# A helical minibinder against a Burkholderia AraC-family regulator

The target, an AraC-family transcriptional regulator from Burkholderia: MQLGISRRTVQYAFNDTLNLNPIAYLRAVRLNHVRRELRLGGPVTSAATKWGFWHLSSFAQDYRAMFGELPSATARRYAHREA

The starting 88-residue minibinder: HESREENRAEVIRVLHAAAEALGGSEEEVEAAIREVKSVKNPKIRRLVILLLKFMVEEEIEDEPDAEHLKLFLKLLEEAEREVEEELQ

A model of the two together, with the target as the first chain:
């Protein structure tokens, strides 16, 4: 049976009922997890794909928008951790 | 009259668990499903399930071999059937 409920409709219902943008919130949580892994010395591509970011240019833009630097810059800052 | 703040707090816990599941394993997936099922309001629980299904389906399109994501979707579909029966 077709459900007929779109992603946009679900987002509107969350905003109306809970005053919450759940897709944006979940993306922010996932980006924070990626940043945490980069601070521990993890490679950018591995951290991004682990947390569900398969379109790396889009990911990098979202990461920069949230943290003020590209993920490669974070990774370079902490690259010495594996030693 | 339910508290919007209480429902929002429950949903936030689910979203954190779902984020762990996306980057985790079958154990994190099962933990996320337990959090989904703990959402008290069935109308809100249904919204959470539908949101997560859309997101997991997109993630599977990008990584079709992700066994933990296939499990996530399967368990979300089971939870969807249960909540729809509850709402009937």
């Amino acid at each position: 049976m077709q459900l007929g409920i779109s992603r946009r409709t679900v987002q509107y219902a969350f905003n109306d009922t809970l005053n919450l943008n759940p897709i944006a919130y979940l993306r922010a949580v996932r980006l924070n997890h990626v940043r945490r892994e980069l601070r521990l010395g993890g490679p950018v591509t591995s951290a991004a794909t682990k947390w569900g970011f398969w379109h790396l240019s889009s990911f990098a833009q979202d990461y920069r928008a949230m943290f003020g630097e590209l993920p490669s810059a974070t990774a370079r800052r902490y690259a010495h951790r594996e030693a | 009259h339910e508290s919007r703040e209480e429902n929002r707090a429950e949903v936030i816990r689910v979203l954190h668990a779902a984020a762990e599941a996306l980057g985790g394993s079958e154990e994190e997936v099962e933990a996320a499903i337990r959090e989904v099922k703990s959402v008290k309001n069935p109308k809100i629980r249904r919204l959470v399930i539908l949101l997560l299904k859309f997101m997991v389906e997109e993630e599977i399109e990008d990584e079709p071999d992700a066994e933990h994501l296939k499990l996530f979707l399967k368990l979300l579909e089971e939870a969807e059937r249960e909540v729809e029966e509850e709402l009937q």

The binder laid helices 1 and 3 across a largely hydrophobic target surface around Phe14, Leu18, Pro22, Tyr25 and Leu26, bordered by Arg7, Arg30, His33 and Trp54. Every structure and effect here came from prediction rather than measurement. Each round made substitutions in the incumbent, the best binder so far, and was compared with it.

## Helix 3 and its neighbours

Round 1 made L47I, at a leucine that packed against target Ala13 and Phe14. The predicted verdict was severe impairment, and the incumbent stayed. No reliable complex emerged; branching next to the backbone may have suited this helical position poorly.

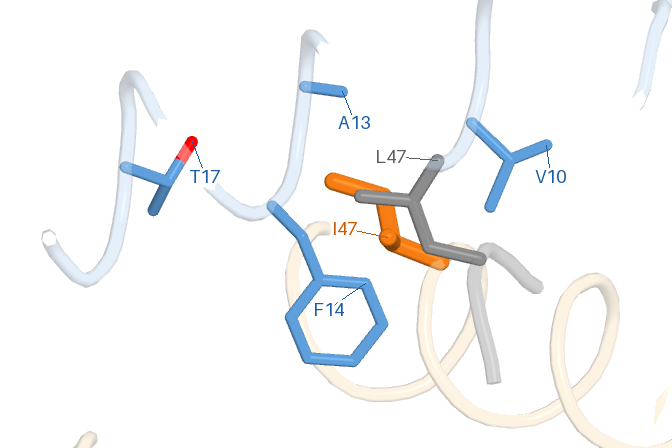
L47I beside target Val10, Ala13, Phe14 and Thr17, with the old side chain gray, the new one orange and target residues blue. Dashes in these pictures mark polar contacts in a single prediction; a bond that most other predictions lack is treated as absent in the text.

Round 2 introduced L51I, where leucine touched target Phe14, Pro22 and Ile23. Predicted binding hardly shifted, so leucine remained. Isoleucine kept those partners and added target Val10 and Gln11, but losses elsewhere perhaps offset the gain.

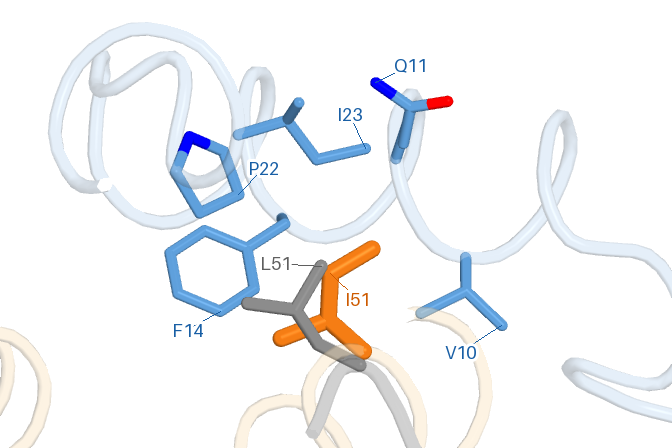
L51I with target Val10, Gln11, Phe14, Pro22 and Ile23.

Round 3, E58Q, neutralized a glutamate salt-bridged to target Arg7. The bottom line was essentially unaffected binding in the model, and the incumbent stood. Glutamine made no lasting contact, suggesting that the bridge contributed little.

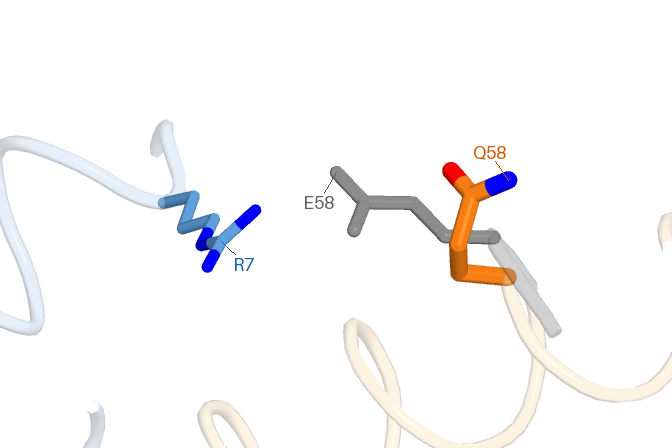
E58Q near target Arg7.

Round 4 combined R4L, V11D, I44Q and L52F. Binder Arg4 had hydrogen-bonded to the target's Thr17 backbone and touched Leu18. Val11 had packed on target Phe14, Leu18 and Leu20, and Ile44 on Thr17 and Leu18, while Leu52 had no steady partner. The set badly compromised predicted affinity and was dropped. No dependable pose remained. Burying aspartate among hydrophobic residues was a plausible cause, though not an isolated one.

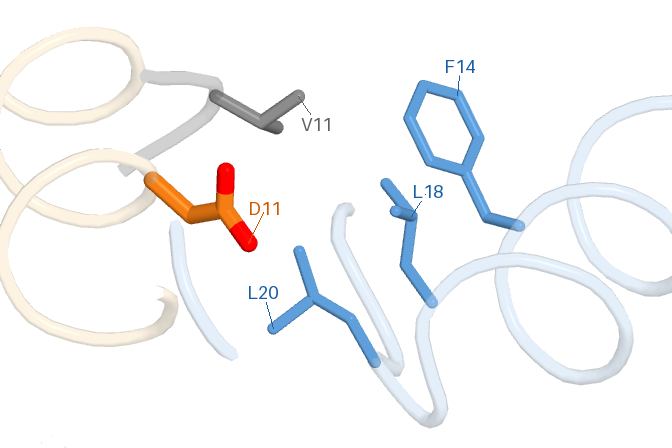
V11D, laid onto the incumbent's pose, with target Phe14, Leu18 and Leu20.

## The Arg30 and Trp54 edge

Round 5 made E59Q, at a glutamate that paired with target Arg30 and touched Gly52. The computed verdict was a large improvement, and this became the incumbent. Glutamine kept the Gly52 contact without the salt bridge, and binder Glu63 gained a hydrogen bond to target Trp54. Shedding charge may have eased burial or repulsion within this acidic stretch of the binder.

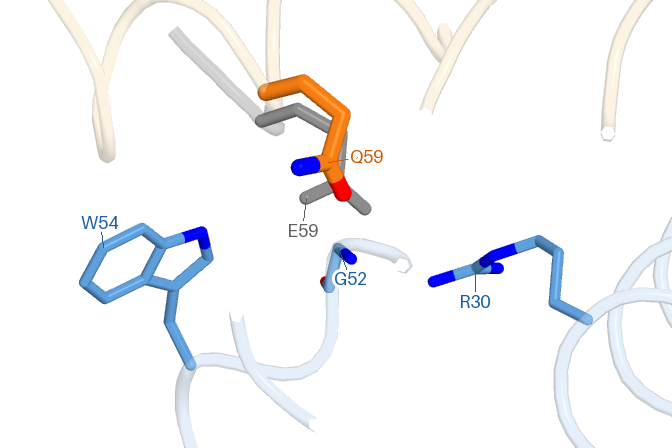
E59Q with target Arg30, Gly52 and Trp54.

Round 6 introduced D62K, reversing the charge of an aspartate resting on target Trp54. What followed was a steep decline in predicted binding, so aspartate stayed. Lysine still touched Trp54, but hydrogen bonds from binder Glu63 to that tryptophan and from binder Arg8 to the target's Leu18 backbone disappeared. The longer, positive side chain probably unsettled this edge.

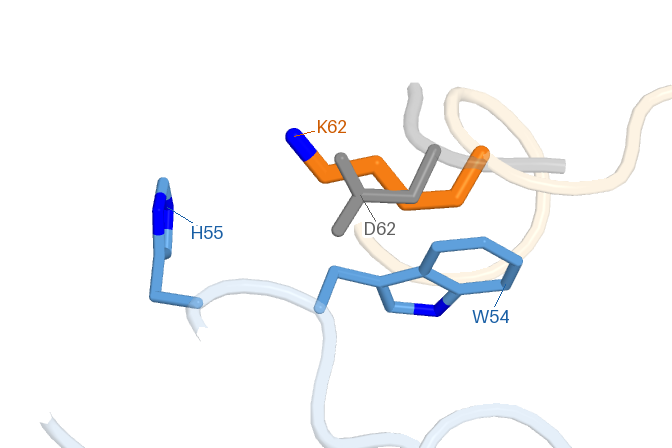
D62K beside target Trp54 and His55.

## Along helix 1

Round 7, V11I, enlarged the valine lying against target Phe14, Leu18 and Leu20. Modelled binding was far poorer, and the variant was discarded. Isoleucine kept the same partners, but binder His16 lost its hydrogen bond to target Tyr25. Despite new contacts elsewhere, the extra bulk may have nudged helix 1 out of position.

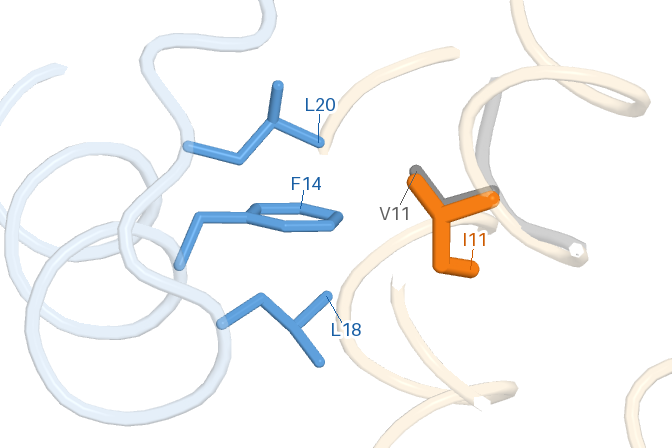
V11I against target Phe14, Leu18 and Leu20.

Round 8 made E20T, replacing a glutamate hydrogen-bonded to target His33. The substitution weakened predicted affinity and was not kept. Threonine only grazed target His33 and Trp51, apparently too short to preserve the bond.

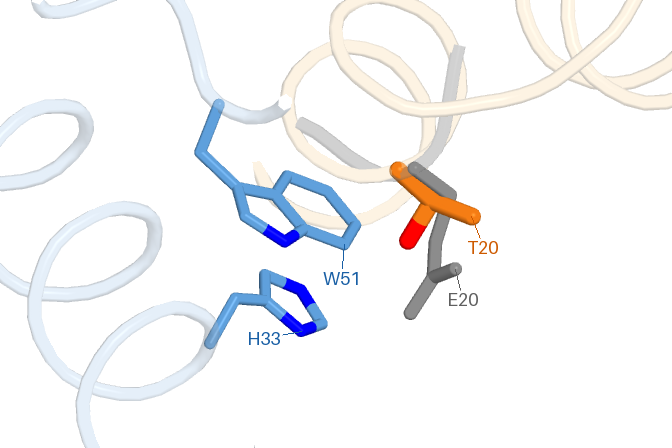
E20T near target His33 and Trp51.

Round 9 combined R4K, E20P, L47F and E57P. Binder Arg4 had engaged target Thr17 and Leu18, Glu20 had bonded to His33, and Leu47 had packed on Ala13 and Phe14; Glu57 had no stable contact. The predicted verdict was severe impairment, leaving the incumbent in place. No convincing complex formed. Prolines could have disrupted both binding helices, although phenylalanine might also have crowded the interface.

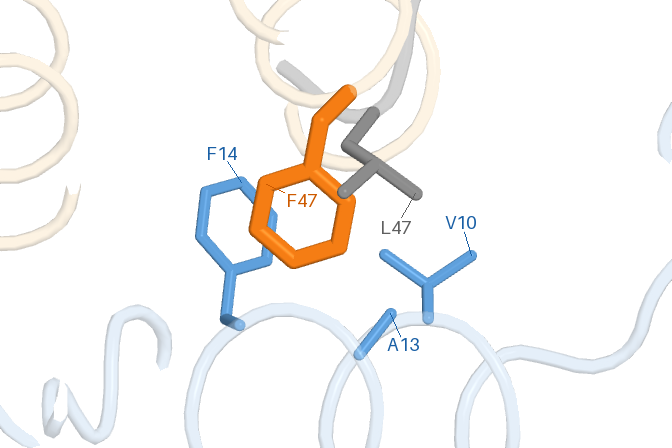
L47F, laid onto the incumbent's pose, with target Val10, Ala13 and Phe14.

Round 10 introduced L15F, where leucine sat on target Pro22 and Tyr25. Predicted binding fell sharply, and leucine was retained. The ring additionally reached target Phe14 and Leu26, so contacts alone did not explain the decline; it may have been too bulky.

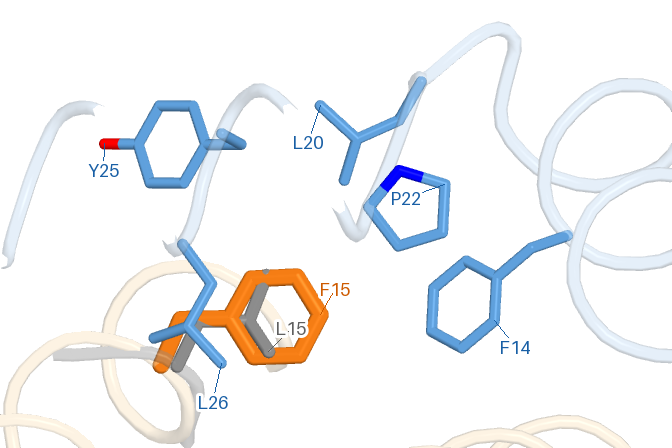
L15F among target Phe14, Leu20, Pro22, Tyr25 and Leu26.

## Around Leu26

Round 11, M55Y, replaced a methionine touching target Leu26. The bottom line was improved binding in the model, and the variant became the incumbent. Tyrosine packed against target Ile23, Leu26 and Arg30 and hydrogen-bonded to Arg30. A ring with a polar tip seemed well matched to this boundary between hydrophobic and charged surface, even though binder His16 lost contacts.

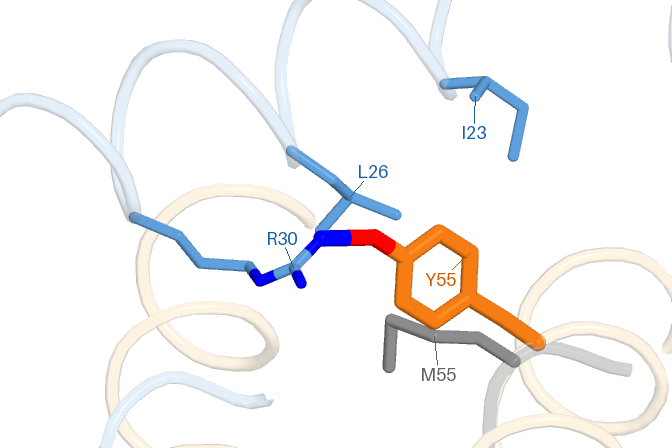
M55Y with target Ile23, Leu26 and Arg30.

Round 12 combined R4E, L15I, A18F and E63R. Binder Arg4 had bonded to the target's Thr17 backbone, and Leu15 had packed on target Pro22, Tyr25 and Leu26. Binder Ala18 had brushed target Leu26, while Glu63 lay on Trp54. Together the substitutions reduced predicted affinity and were dropped. Glu4 lost the hydrogen bond, Ile15 and Arg63 kept their predecessors' partners, and Phe18 packed on target Leu26. No single cause could be separated out.

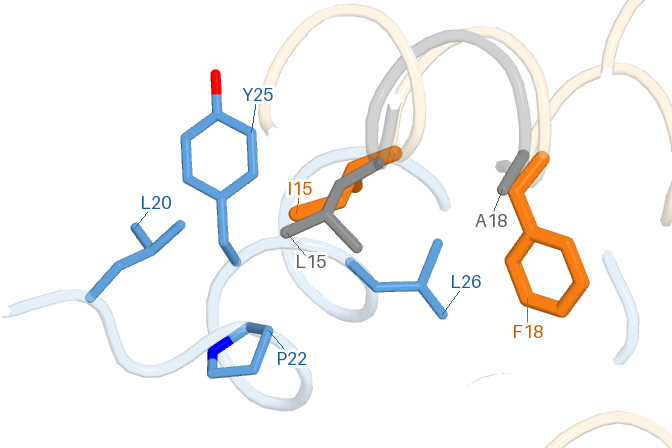
L15I and A18F with target Leu20, Pro22, Tyr25 and Leu26.

## From Ile5 across the central patch

Round 13 made F54Q, at a phenylalanine lying on target Ser6 and Arg7. The computed verdict was no real change, so the incumbent stood. Glutamine hydrogen-bonded to the target's Ile5 backbone, apparently a fair exchange for the ring's packing.

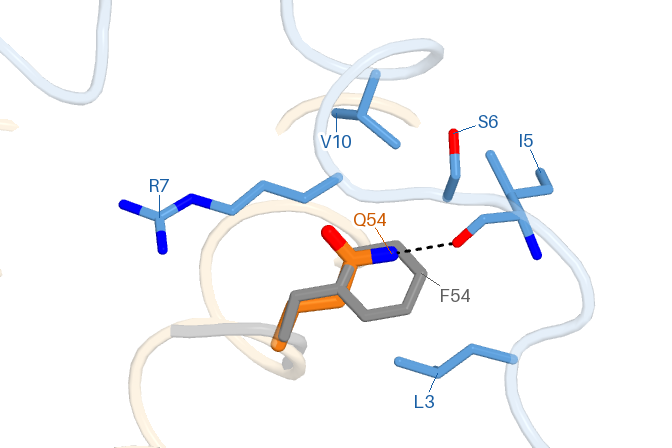
F54Q near target Leu3, Ile5, Ser6, Arg7 and Val10.

Round 14 introduced R4N, L47I, L52F and D62E. In the incumbent, Arg4 bonded to the target's Thr17 backbone, Leu47 packed on target Ala13 and Phe14, and Leu52 grazed Leu26. Binder Asp62 touched target Trp54 and hydrogen-bonded to His55. Predicted binding declined steeply, and none was kept. Asn4 and Glu62 lost those hydrogen bonds, Ile47 lost target Ala13, and Phe52 remained marginal. L47I was a likely contributor, given round 1.

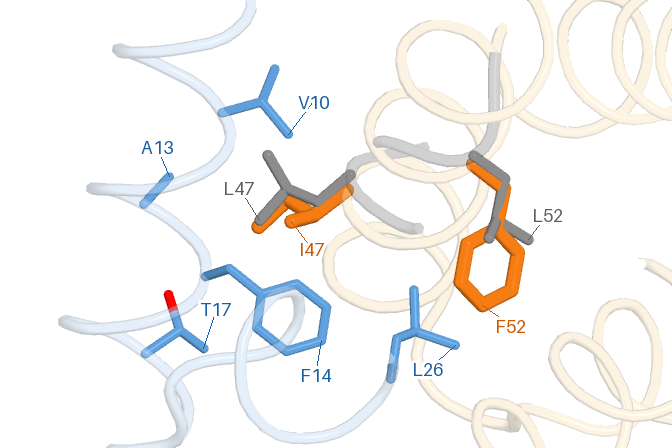
L47I and L52F with target Val10, Ala13, Phe14, Thr17 and Leu26.

Round 15 tested A18F alone, at the alanine that scarcely reached target Leu26. Modelled binding was poorer, so alanine stayed. The ring packed on Leu26 and binder His16 regained contacts, but binder Leu15 lost Leu26 and Ile12 lost target Leu20. Phenylalanine seemed to displace existing packing, which may also have happened in round 12.

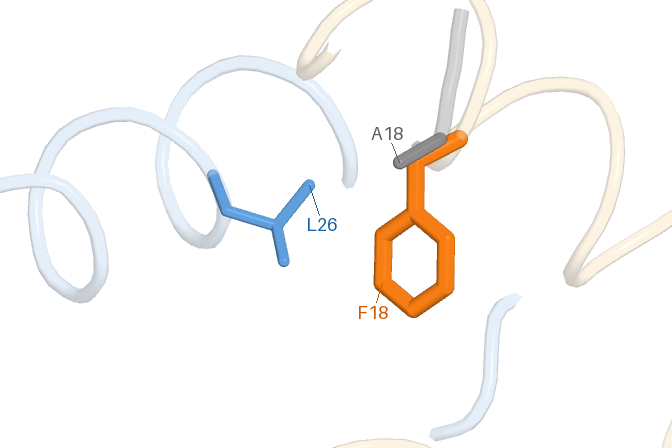
A18F beside target Leu26.

Round 16 combined V11A, I12L, K53I and F54Q. Binder Val11 had packed on target Phe14, Leu18 and Leu20, Ile12 on Leu20 and Tyr25, and Phe54 on Ser6 and Arg7; Lys53 had no steady partner. The set boosted predicted affinity and became the incumbent. Ala11 only brushed the valine's partners, Leu12 kept the isoleucine's, and Ile53 stayed clear of the target. Gln54 bonded to the target's Ile5 backbone and packed on Arg7 and Val10, while binder Leu15 gained target Phe14. A smaller residue 11 may have let helix 1 settle, but only F54Q had been tested alone, with no clear effect.

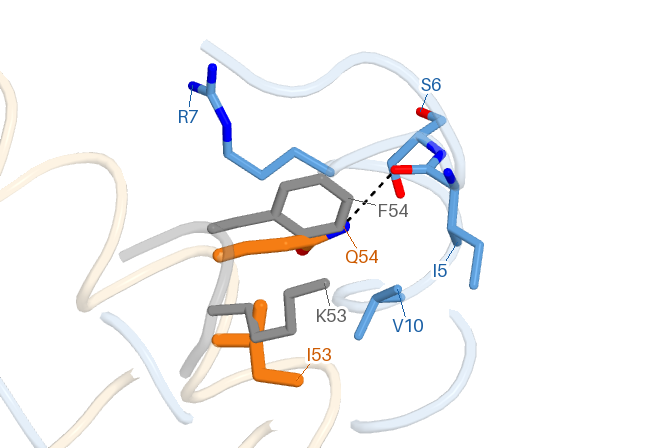
F54Q and K53I with target Ile5, Ser6, Arg7 and Val10.

## The binder loop

Round 17 made K40R, at a loop lysine with no lasting target contact. The predicted verdict was essentially no change, and lysine stayed. Arginine found no partner either, as might be expected so far from the target.

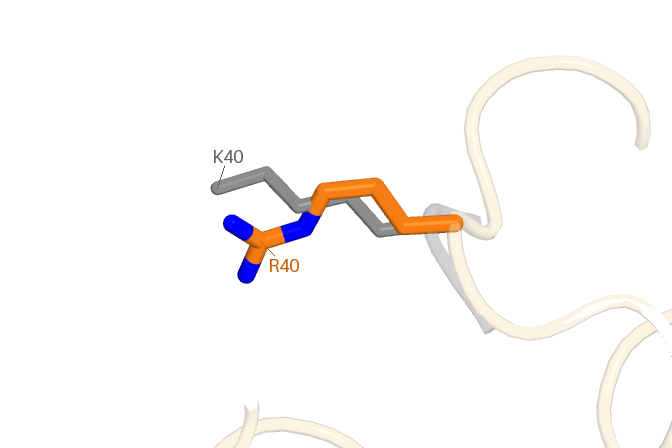
K40R, with no target residue close enough to be drawn.

## What the target favored

The best design carried V11A, I12L, K53I, F54Q, M55Y and E59Q, and its confidently modelled interface was predicted to bind far better than the original.

Its sequence: HESREENRAEALRVLHAAAEALGGSEEEVEAAIREVKSVKNPKIRRLVILLLIQYVEEQIEDEPDAEHLKLFLKLLEEAEREVEEELQ

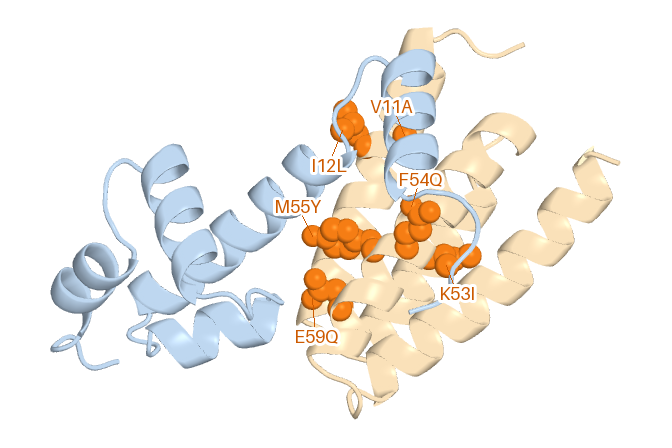
The final complex, with the target pale blue, the binder pale orange and side chains that differ from the start as orange spheres.

The predictions favored moderate-sized aliphatic side chains over the target's central patch: binder Leu12 on Leu20 and Tyr25, Leu15 on Phe14, Pro22, Tyr25 and Leu26, and Leu47 and Leu51 around Phe14. Position 51 accepted isoleucine, whereas 47 did not. Binder positions 11 and 18 did best kept small.

At the rim, they favored tyrosine at binder position 55 against target Arg30, neutral glutamine at 59, glutamate at 20 to reach target His33, and aspartate at 62 beside target Trp54. Binder position 54 accepted phenylalanine or glutamine, and the salt bridge from 58 looked dispensable. Binder Arg4 retained backbone hydrogen bonds to the target, though it was never varied alone.

They argued against extra bulk at binder positions 11, 15 and 18, lysine at 62 and, less directly, buried charge or helical prolines. Neither an added contact nor a salt bridge guaranteed better predicted binding.